User: The target is a TetR family transcriptional regulator from Colwelliaceae: MVKDSTVDIKKLSPRGLLILDAAQNLFYNLGFDETSLAMIIKDAGGSRRSIYNEFGNKHGLLMAVIQRQVKTQSEILTSINRDLEAKEALNQVCFKFVVGMLSPELMSLFRLVVQQVVKFPELGEMIYKNGPMTGILPLVDYLTWLTEQKILKIDNCHFSAQMLMEMAKGPLHTRSLLLPDKQVSDEEITYQVTKAVDLFLHAHKM

The starting antibody Fv, numbered sequentially along each chain: VH: EVQLVESGGGLVQPGGSLRLSCAASGFTDDLSIYHWVRQAPGKGLEWVGWINSAIKMTDYADSVKGRFTISADTSKNTAYLQMNSLRAEDTAVYYCARKQNSRLYWGQGTLVTVSS VL: DIQMTQSPSSLSASVGDRVTITCRASQDISSYLAWYQQKPGKAPKLLIYSANKLQSGVPSRFSGSGSGTDFTLTISSLQPEDFATYYCQQSRGFPLTFGQGTKVEIK

In silico complex, binder last:
Amino acid sequence: MVKDSTVDIKKLSPRGLLILDAAQNLFYNLGFDETSLAMIIKDAGGSRRSIYNEFGNKHGLLMAVIQRQVKTQSEILTSINRDLEAKEALNQVCFKFVVGMLSPELMSLFRLVVQQVVKFPELGEMIYKNGPMTGILPLVDYLTWLTEQKILKIDNCHFSAQMLMEMAKGPLHTRSLLLPDKQVSDEEITYQVTKAVDLFLHAHKM
Amino acid sequence: EVQLVESGGGLVQPGGSLRLSCAASGFTDDLSIYHWVRQAPGKGLEWVGWINSAIKMTDYADSVKGRFTISADTSKNTAYLQMNSLRAEDTAVYYCARKQNSRLYWGQGTLVTVSS
Amino acid sequence: DIQMTQSPSSLSASVGDRVTITCRASQDISSYLAWYQQKPGKAPKLLIYSANKLQSGVPSRFSGSGSGTDFTLTISSLQPEDFATYYCQQSRGFPLTFGQGTKVEIK
């Protein structure tokens, strides 16, 4: 099959989208190894050939499921409102991003991905490239703009964007990974985000 | 003991405007997250929208988006619901609810009647 | 939107009966579910939060269970004051949504 097959989600057939949705649900609920193509076809219709044509194989289907999730999560960062004061804009975008990142679905997929990357390193490369490396760029662009406007003083906007995201999610992400039954509340996310943004702004004030 | 008191309800003509207030007391957190929920006569509960006042973020139900605005004054521990372009189907008891420790605490509600 | 479907829409029971009300979410909401009691002319009162945690001051005959998409409110021994309408509510995603309600009538 085609190696390095990043699926273009926009080009999937209607059946391909149904297959992707069914696969996502089954991988989330049963796990990757326990999910067969037959189960996916039972839920979504189509055939094994349909899956092979659009996704390559079961790992390609997992790649496509994760790729869609990473893209959706990264698109949150494109919504930064430049008309707001910097503190307000950063609070709002970080809150949205952390809520999405801590969702039960994304946490379950994160655990699955970490389990799979040792034997499927292309998955790790795809996620790292599209998430941490390039998915952060809208925030980097915003911080660059703030620096150009002399609102903040930031030497390395890419590094500072990465540090802000890590501060915003850090303890809550770790807790969600280790204690999946312990709910993370909107209040806890709000506290973490506002404190992270306050520290960030203090460190970068003119 | 926490308390929420809604006010500002009344009779208004279709197309009119009304502003509701929700005064909060006894809450111990600094994170003021308010919800507005309404209940038409004889019907179930419908979420209207919310504000996370610490980050000044709001969201609304599709049925009211563009017509209603939620705001808060944290110095007064008060949330507001500005309702514009009111319609007959907006007739309901409007409840304010405030979140504390993953729980919603509710006021007693204020009636809004939209009628010719 | 996450739809919440309650069953039954109404029921009649005798004092002392065990009553169960179910709530189904259209997608996984983990444990982000609350149960409310509402009496005529009154605001909703929180009974259960986080699917299974009893709110302070609520009698221990009320309990909640479930996770994911299927949830249950149980009243172990129905009392006359339990005549009310009961609502489930998810807080996993926006808009927040409520079940249609279950009216409990005492024979």

All structures and effects here come from computational predictions rather than measurements.

True or false: the light-chain R92→N mutant and the starting design are predicted to bind about equally.

Reply: False; the mutant is predicted to bind better and becomes the template. This CDR-L3 position still touches target P104 but loses its salt bridge to E105. Three polar contacts elsewhere also vanish, so the contacts don't explain the gain.

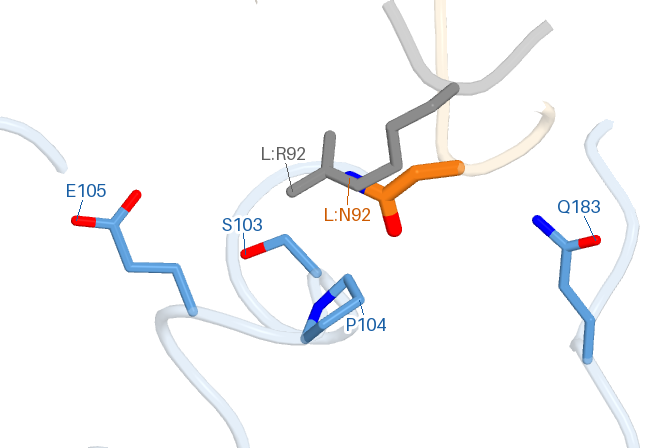
Light-chain R92→N near target P104 and E105, with the old side chain gray, the new one orange and target residues blue. Here and below, any dashes link polar atoms that lie close in one sampled model; the description keeps to bonds found in a majority of the models.

User: Would I regret ordering heavy-chain I55→Q/M57→D?

Reply: Probably; predicted binding is far worse. In CDR-H2, I55 rests against target N91 and F95, and M57 against Q92, F95 and K96. The mutant has no reliable placement, perhaps because polar side chains cover F95 poorly.

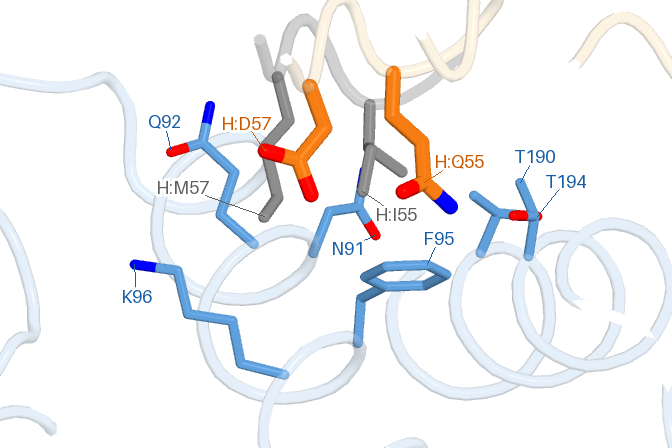
Heavy-chain I55→Q/M57→D, laid onto the template's pose, near target N91, Q92, F95 and K96.

User: Predict what heavy-chain W50→Y does to target engagement.

Reply: Engagement is expected to weaken. W50 in CDR-H2 lies against target F95, which tyrosine only grazes. The larger ring system seems necessary to reach it.

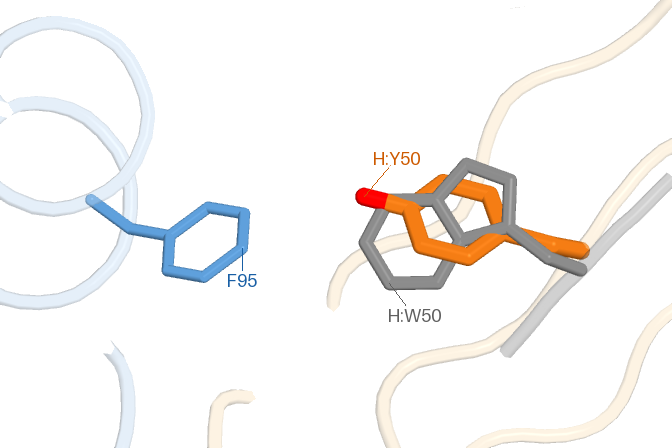
Heavy-chain W50→Y beside target F95.

User: The heavy-chain K56→R/M57→E mutant should match the template. True or false?

Reply: False; its predicted binding is far worse. K56 touches target E88 and hydrogen-bonds to Q92 through its backbone, while M57 covers Q92, F95 and K96. The mutant has no dependable pose. An acid near F95 is again a suspect, though R56 could contribute.

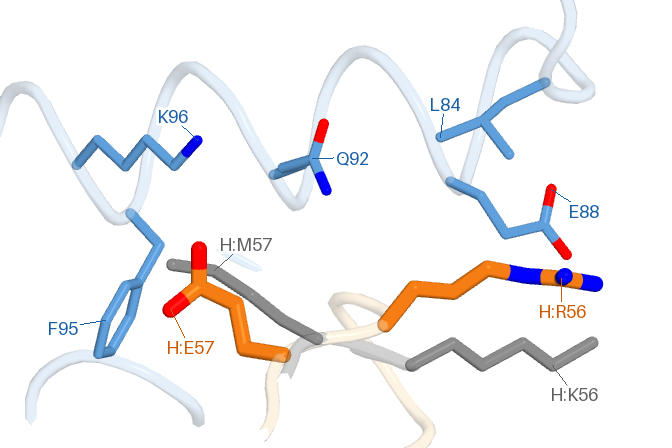
Heavy-chain K56→R/M57→E near target E88, Q92, F95 and K96.

User: Would heavy-chain R98→S with light-chain S91→L be a regrettable order?

Reply: Not really; predicted binding is about the same, and the template stays. CDR-H3 loses R98's salt bridge to target E187, but heavy-chain S32 and I33 gain backbone hydrogen bonds to E187 and K99 pairs with target D186, possibly compensating. In CDR-L3, L91 keeps serine's backbone bond to target Q183.

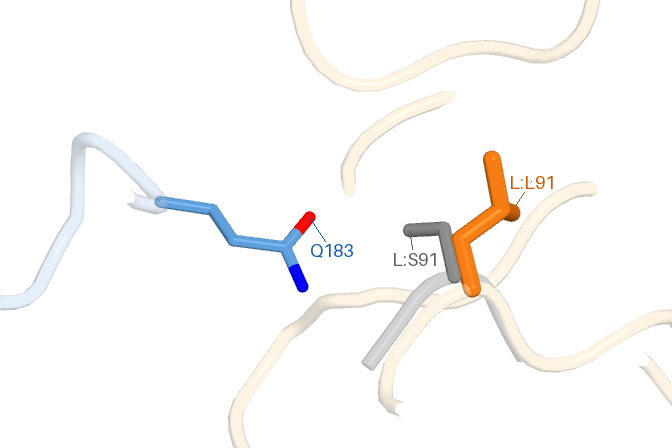
Light-chain S91→L beside target Q183.

User: What is the forecast for heavy-chain I55→V with light-chain I29→V?

Reply: Much weaker predicted engagement. V55 still meets target N91 and F95 but loses the backbone bond to Q92. In CDR-L1, position 29 gives up its faint contact with target P104, and Y32 also comes away from P104. Two patches loosen, so neither mutation can be singled out.

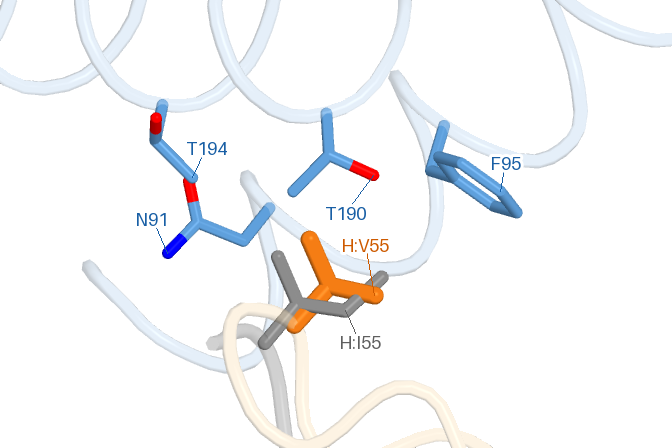
Heavy-chain I55→V near target N91, F95 and T190.

User: I claim heavy-chain Q100→P/S102→N leaves predicted binding about the same. True?

Reply: False; the mutant is predicted to bind far better and becomes the template. Neither original CDR-H3 residue holds a steady contact. Now P100 makes a backbone hydrogen bond to target S185, while N102 bonds to the backbone of Q183 and nestles against Q183 and S185. Proline may stiffen the loop in a shape that presents the asparagine's amide, though their shares are unresolved.

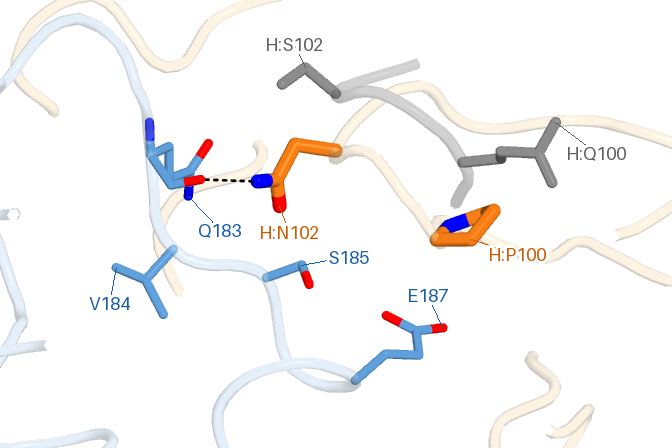
Heavy-chain Q100→P/S102→N near target Q183, V184 and S185.

User: Would I be sorry to order heavy-chain M57→S with light-chain F94→H?

Reply: Not really; modelled binding is about level, so the template stands. S57 only brushes target Q92, giving up methionine's contacts with F95 and K96. In CDR-L3, H94 hydrogen-bonds to target D186, which phenylalanine merely leans on. Either the changes offset each other or neither matters much.

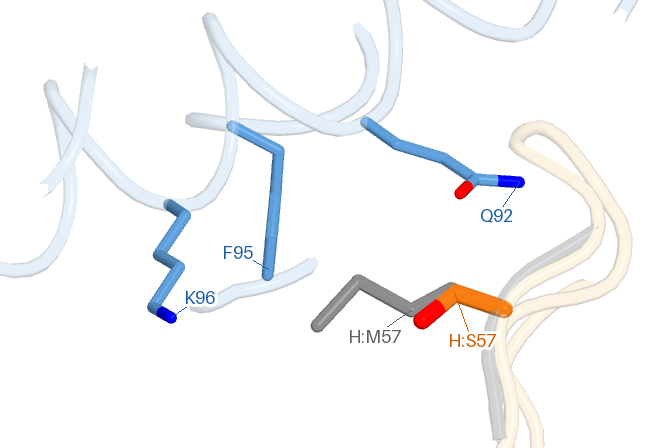
Heavy-chain M57→S near target Q92, F95 and K96.

User: Predict the consequence of heavy-chain N52→S/I55→T.

Reply: Engagement is expected to be far weaker. In the template, N52 hydrogen-bonds to target T190, and I55 contacts N91, Q92 and F95. The mutant finds no convincing pose. Serine may be too short to reach T190, and threonine too small and polar for F95.

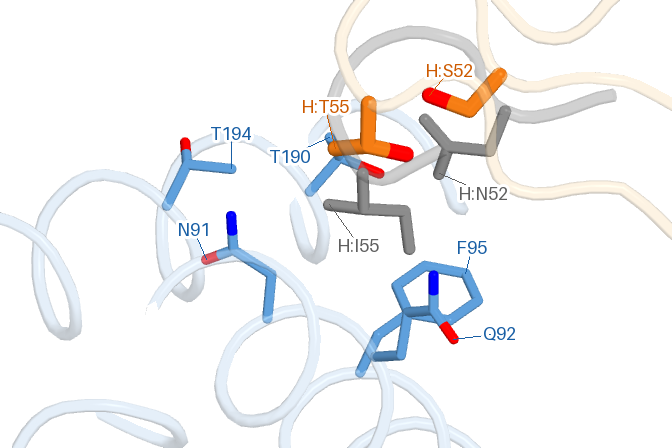
Heavy-chain N52→S/I55→T, laid onto the template's pose, near target N91, F95 and T190.

User: True or false: heavy-chain S32→L/P100→I should bind like the template.

Reply: False; it is predicted to bind worse. In CDR-H1, position 32 skims target T190 either way. I100 loses proline's backbone bond to target S185, and heavy-chain N102 loses its Q183 bond and S185 contact. That fits the idea that proline positions the loop.

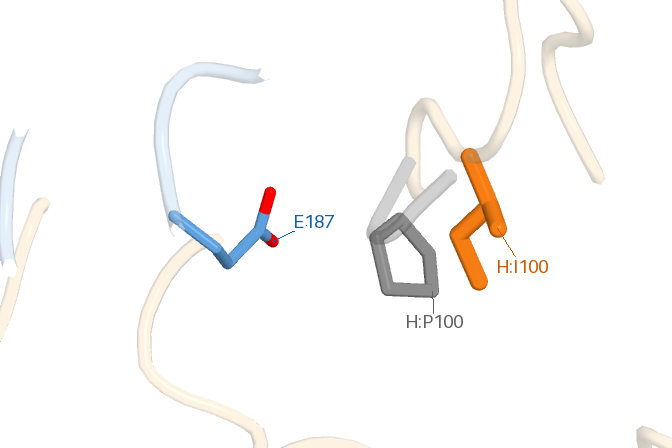
Heavy-chain P100→I near target E187.

User: Is light-chain D28→R/N92→D something I'd regret ordering?

Reply: Probably; predicted binding gets worse. In CDR-L1, position 28 trades a hydrogen bond to target S108 for one to N25 and a salt bridge to E105. D92 loses asparagine's contact with target P104. An acid may be unwelcome so near E105, but the mutations are not separated.

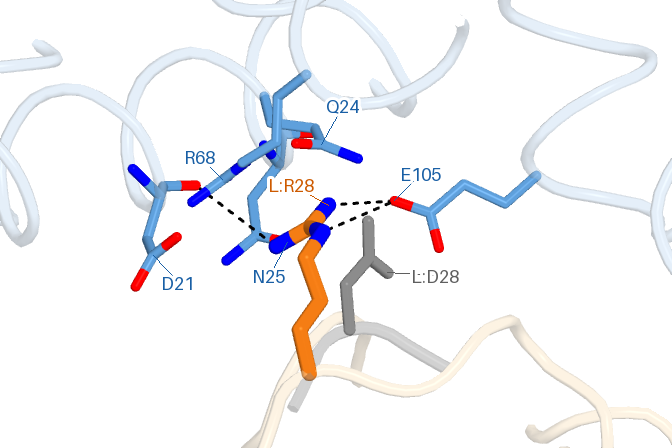
Light-chain D28→R, with the old binder laid onto the new pose, near target N25 and E105.

User: What do you expect from light-chain D28→F/N92→G?

Reply: Stronger predicted engagement, making this the template. Instead of aspartate's hydrogen bond to target S108, F28 spreads against Y28, N29, P104 and E105. G92 only skims target P104 and Q183, and heavy-chain M57 loses contact with target F95. Burying the aromatic ring plausibly drives the gain, though glycine may help.

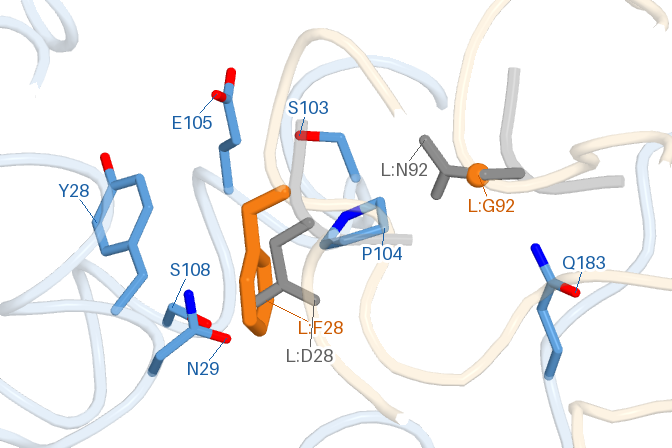
Light-chain D28→F/N92→G near target Y28, N29, P104, E105 and Q183.

User: Heavy-chain D29→Y/I55→L should bind about as well as the template. True or false?

Reply: True, the predictions are about equal, and the template stays. L55 keeps isoleucine's contacts with target N91, Q92 and F95 and adds T190. Y29 removes a CDR-H1 negative charge near target E187 but makes no steady contact. Heavy-chain residues 31 to 33 engage E187 while R98 loses its salt bridge there, perhaps an even trade.

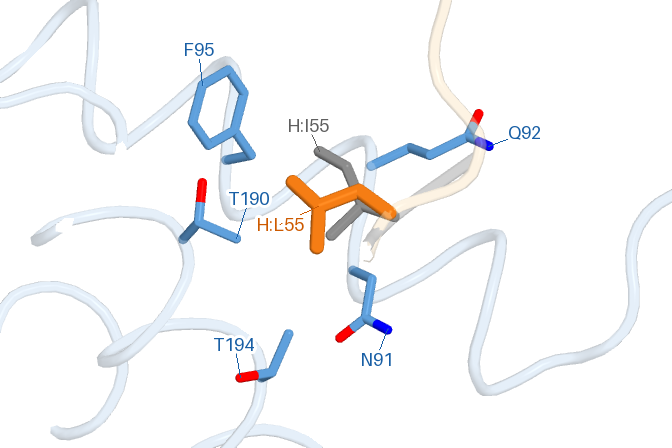
Heavy-chain I55→L near target N91, Q92, F95 and T190.

User: Would I regret heavy-chain I55→V/K99→E?

Reply: Probably; binding is predicted to worsen. V55 retains isoleucine's contacts, and CDR-H3 position 99 still only grazes target S185 and E187. Heavy-chain residues 31 to 33 engage E187 and D29 is no longer near it, but R98's salt bridge and P100's bond to S185 disappear. Glutamate beside this acidic stretch may displace the loop, although valine could contribute.

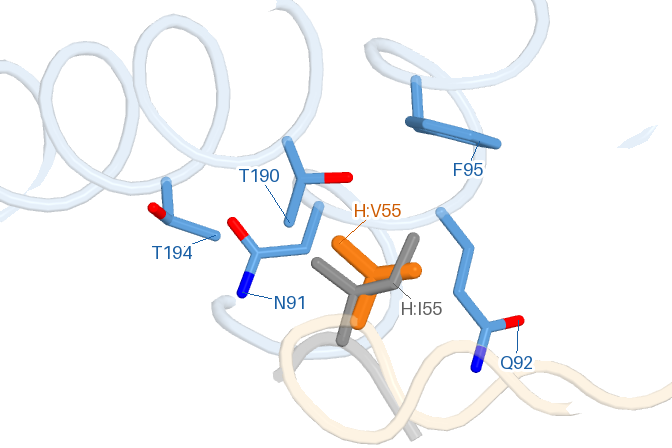
Heavy-chain I55→V near target N91, Q92, F95 and T190.

User: Which design comes out best, and what does this target want?

Reply: The best carries heavy-chain Q100→P/S102→N and light-chain D28→F/R92→G. It has a confident modelled interface and is predicted to bind far better than the start: VH: EVQLVESGGGLVQPGGSLRLSCAASGFTDDLSIYHWVRQAPGKGLEWVGWINSAIKMTDYADSVKGRFTISADTSKNTAYLQMNSLRAEDTAVYYCARKPNNRLYWGQGTLVTVSS VL: DIQMTQSPSSLSASVGDRVTITCRASQFISSYLAWYQQKPGKAPKLLIYSANKLQSGVPSRFSGSGSGTDFTLTISSLQPEDFATYYCQQSGGFPLTFGQGTKVEIK

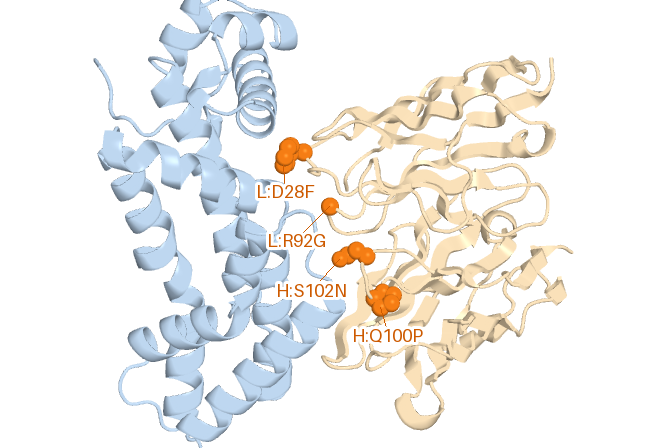
The final complex, target pale blue and binder pale orange, with side chains that differ from the start as orange spheres.

Around target F95, the predictions favor heavy-chain W50 and a full-sized aliphatic residue, isoleucine or leucine, at 55. N52 and K56 supply neighboring hydrogen bonds to target T190 and Q92. Along target Q183 to S185, they favor heavy-chain P100 with N102, a rigid residue paired with a hydrogen-bonding amide. Near target Y28 and P104, they favor an aromatic light-chain 28 together with a small, neutral 92.

Salt bridges appear less decisive, since those from light-chain 92 and heavy-chain 98 are lost without a net predicted cost. Avoid tyrosine at heavy-chain 50. Be wary of valine or polar residues at heavy-chain 55, and of acids at heavy-chain 57 and 99 or light-chain 92, though each of these fares poorly only as part of a double mutant.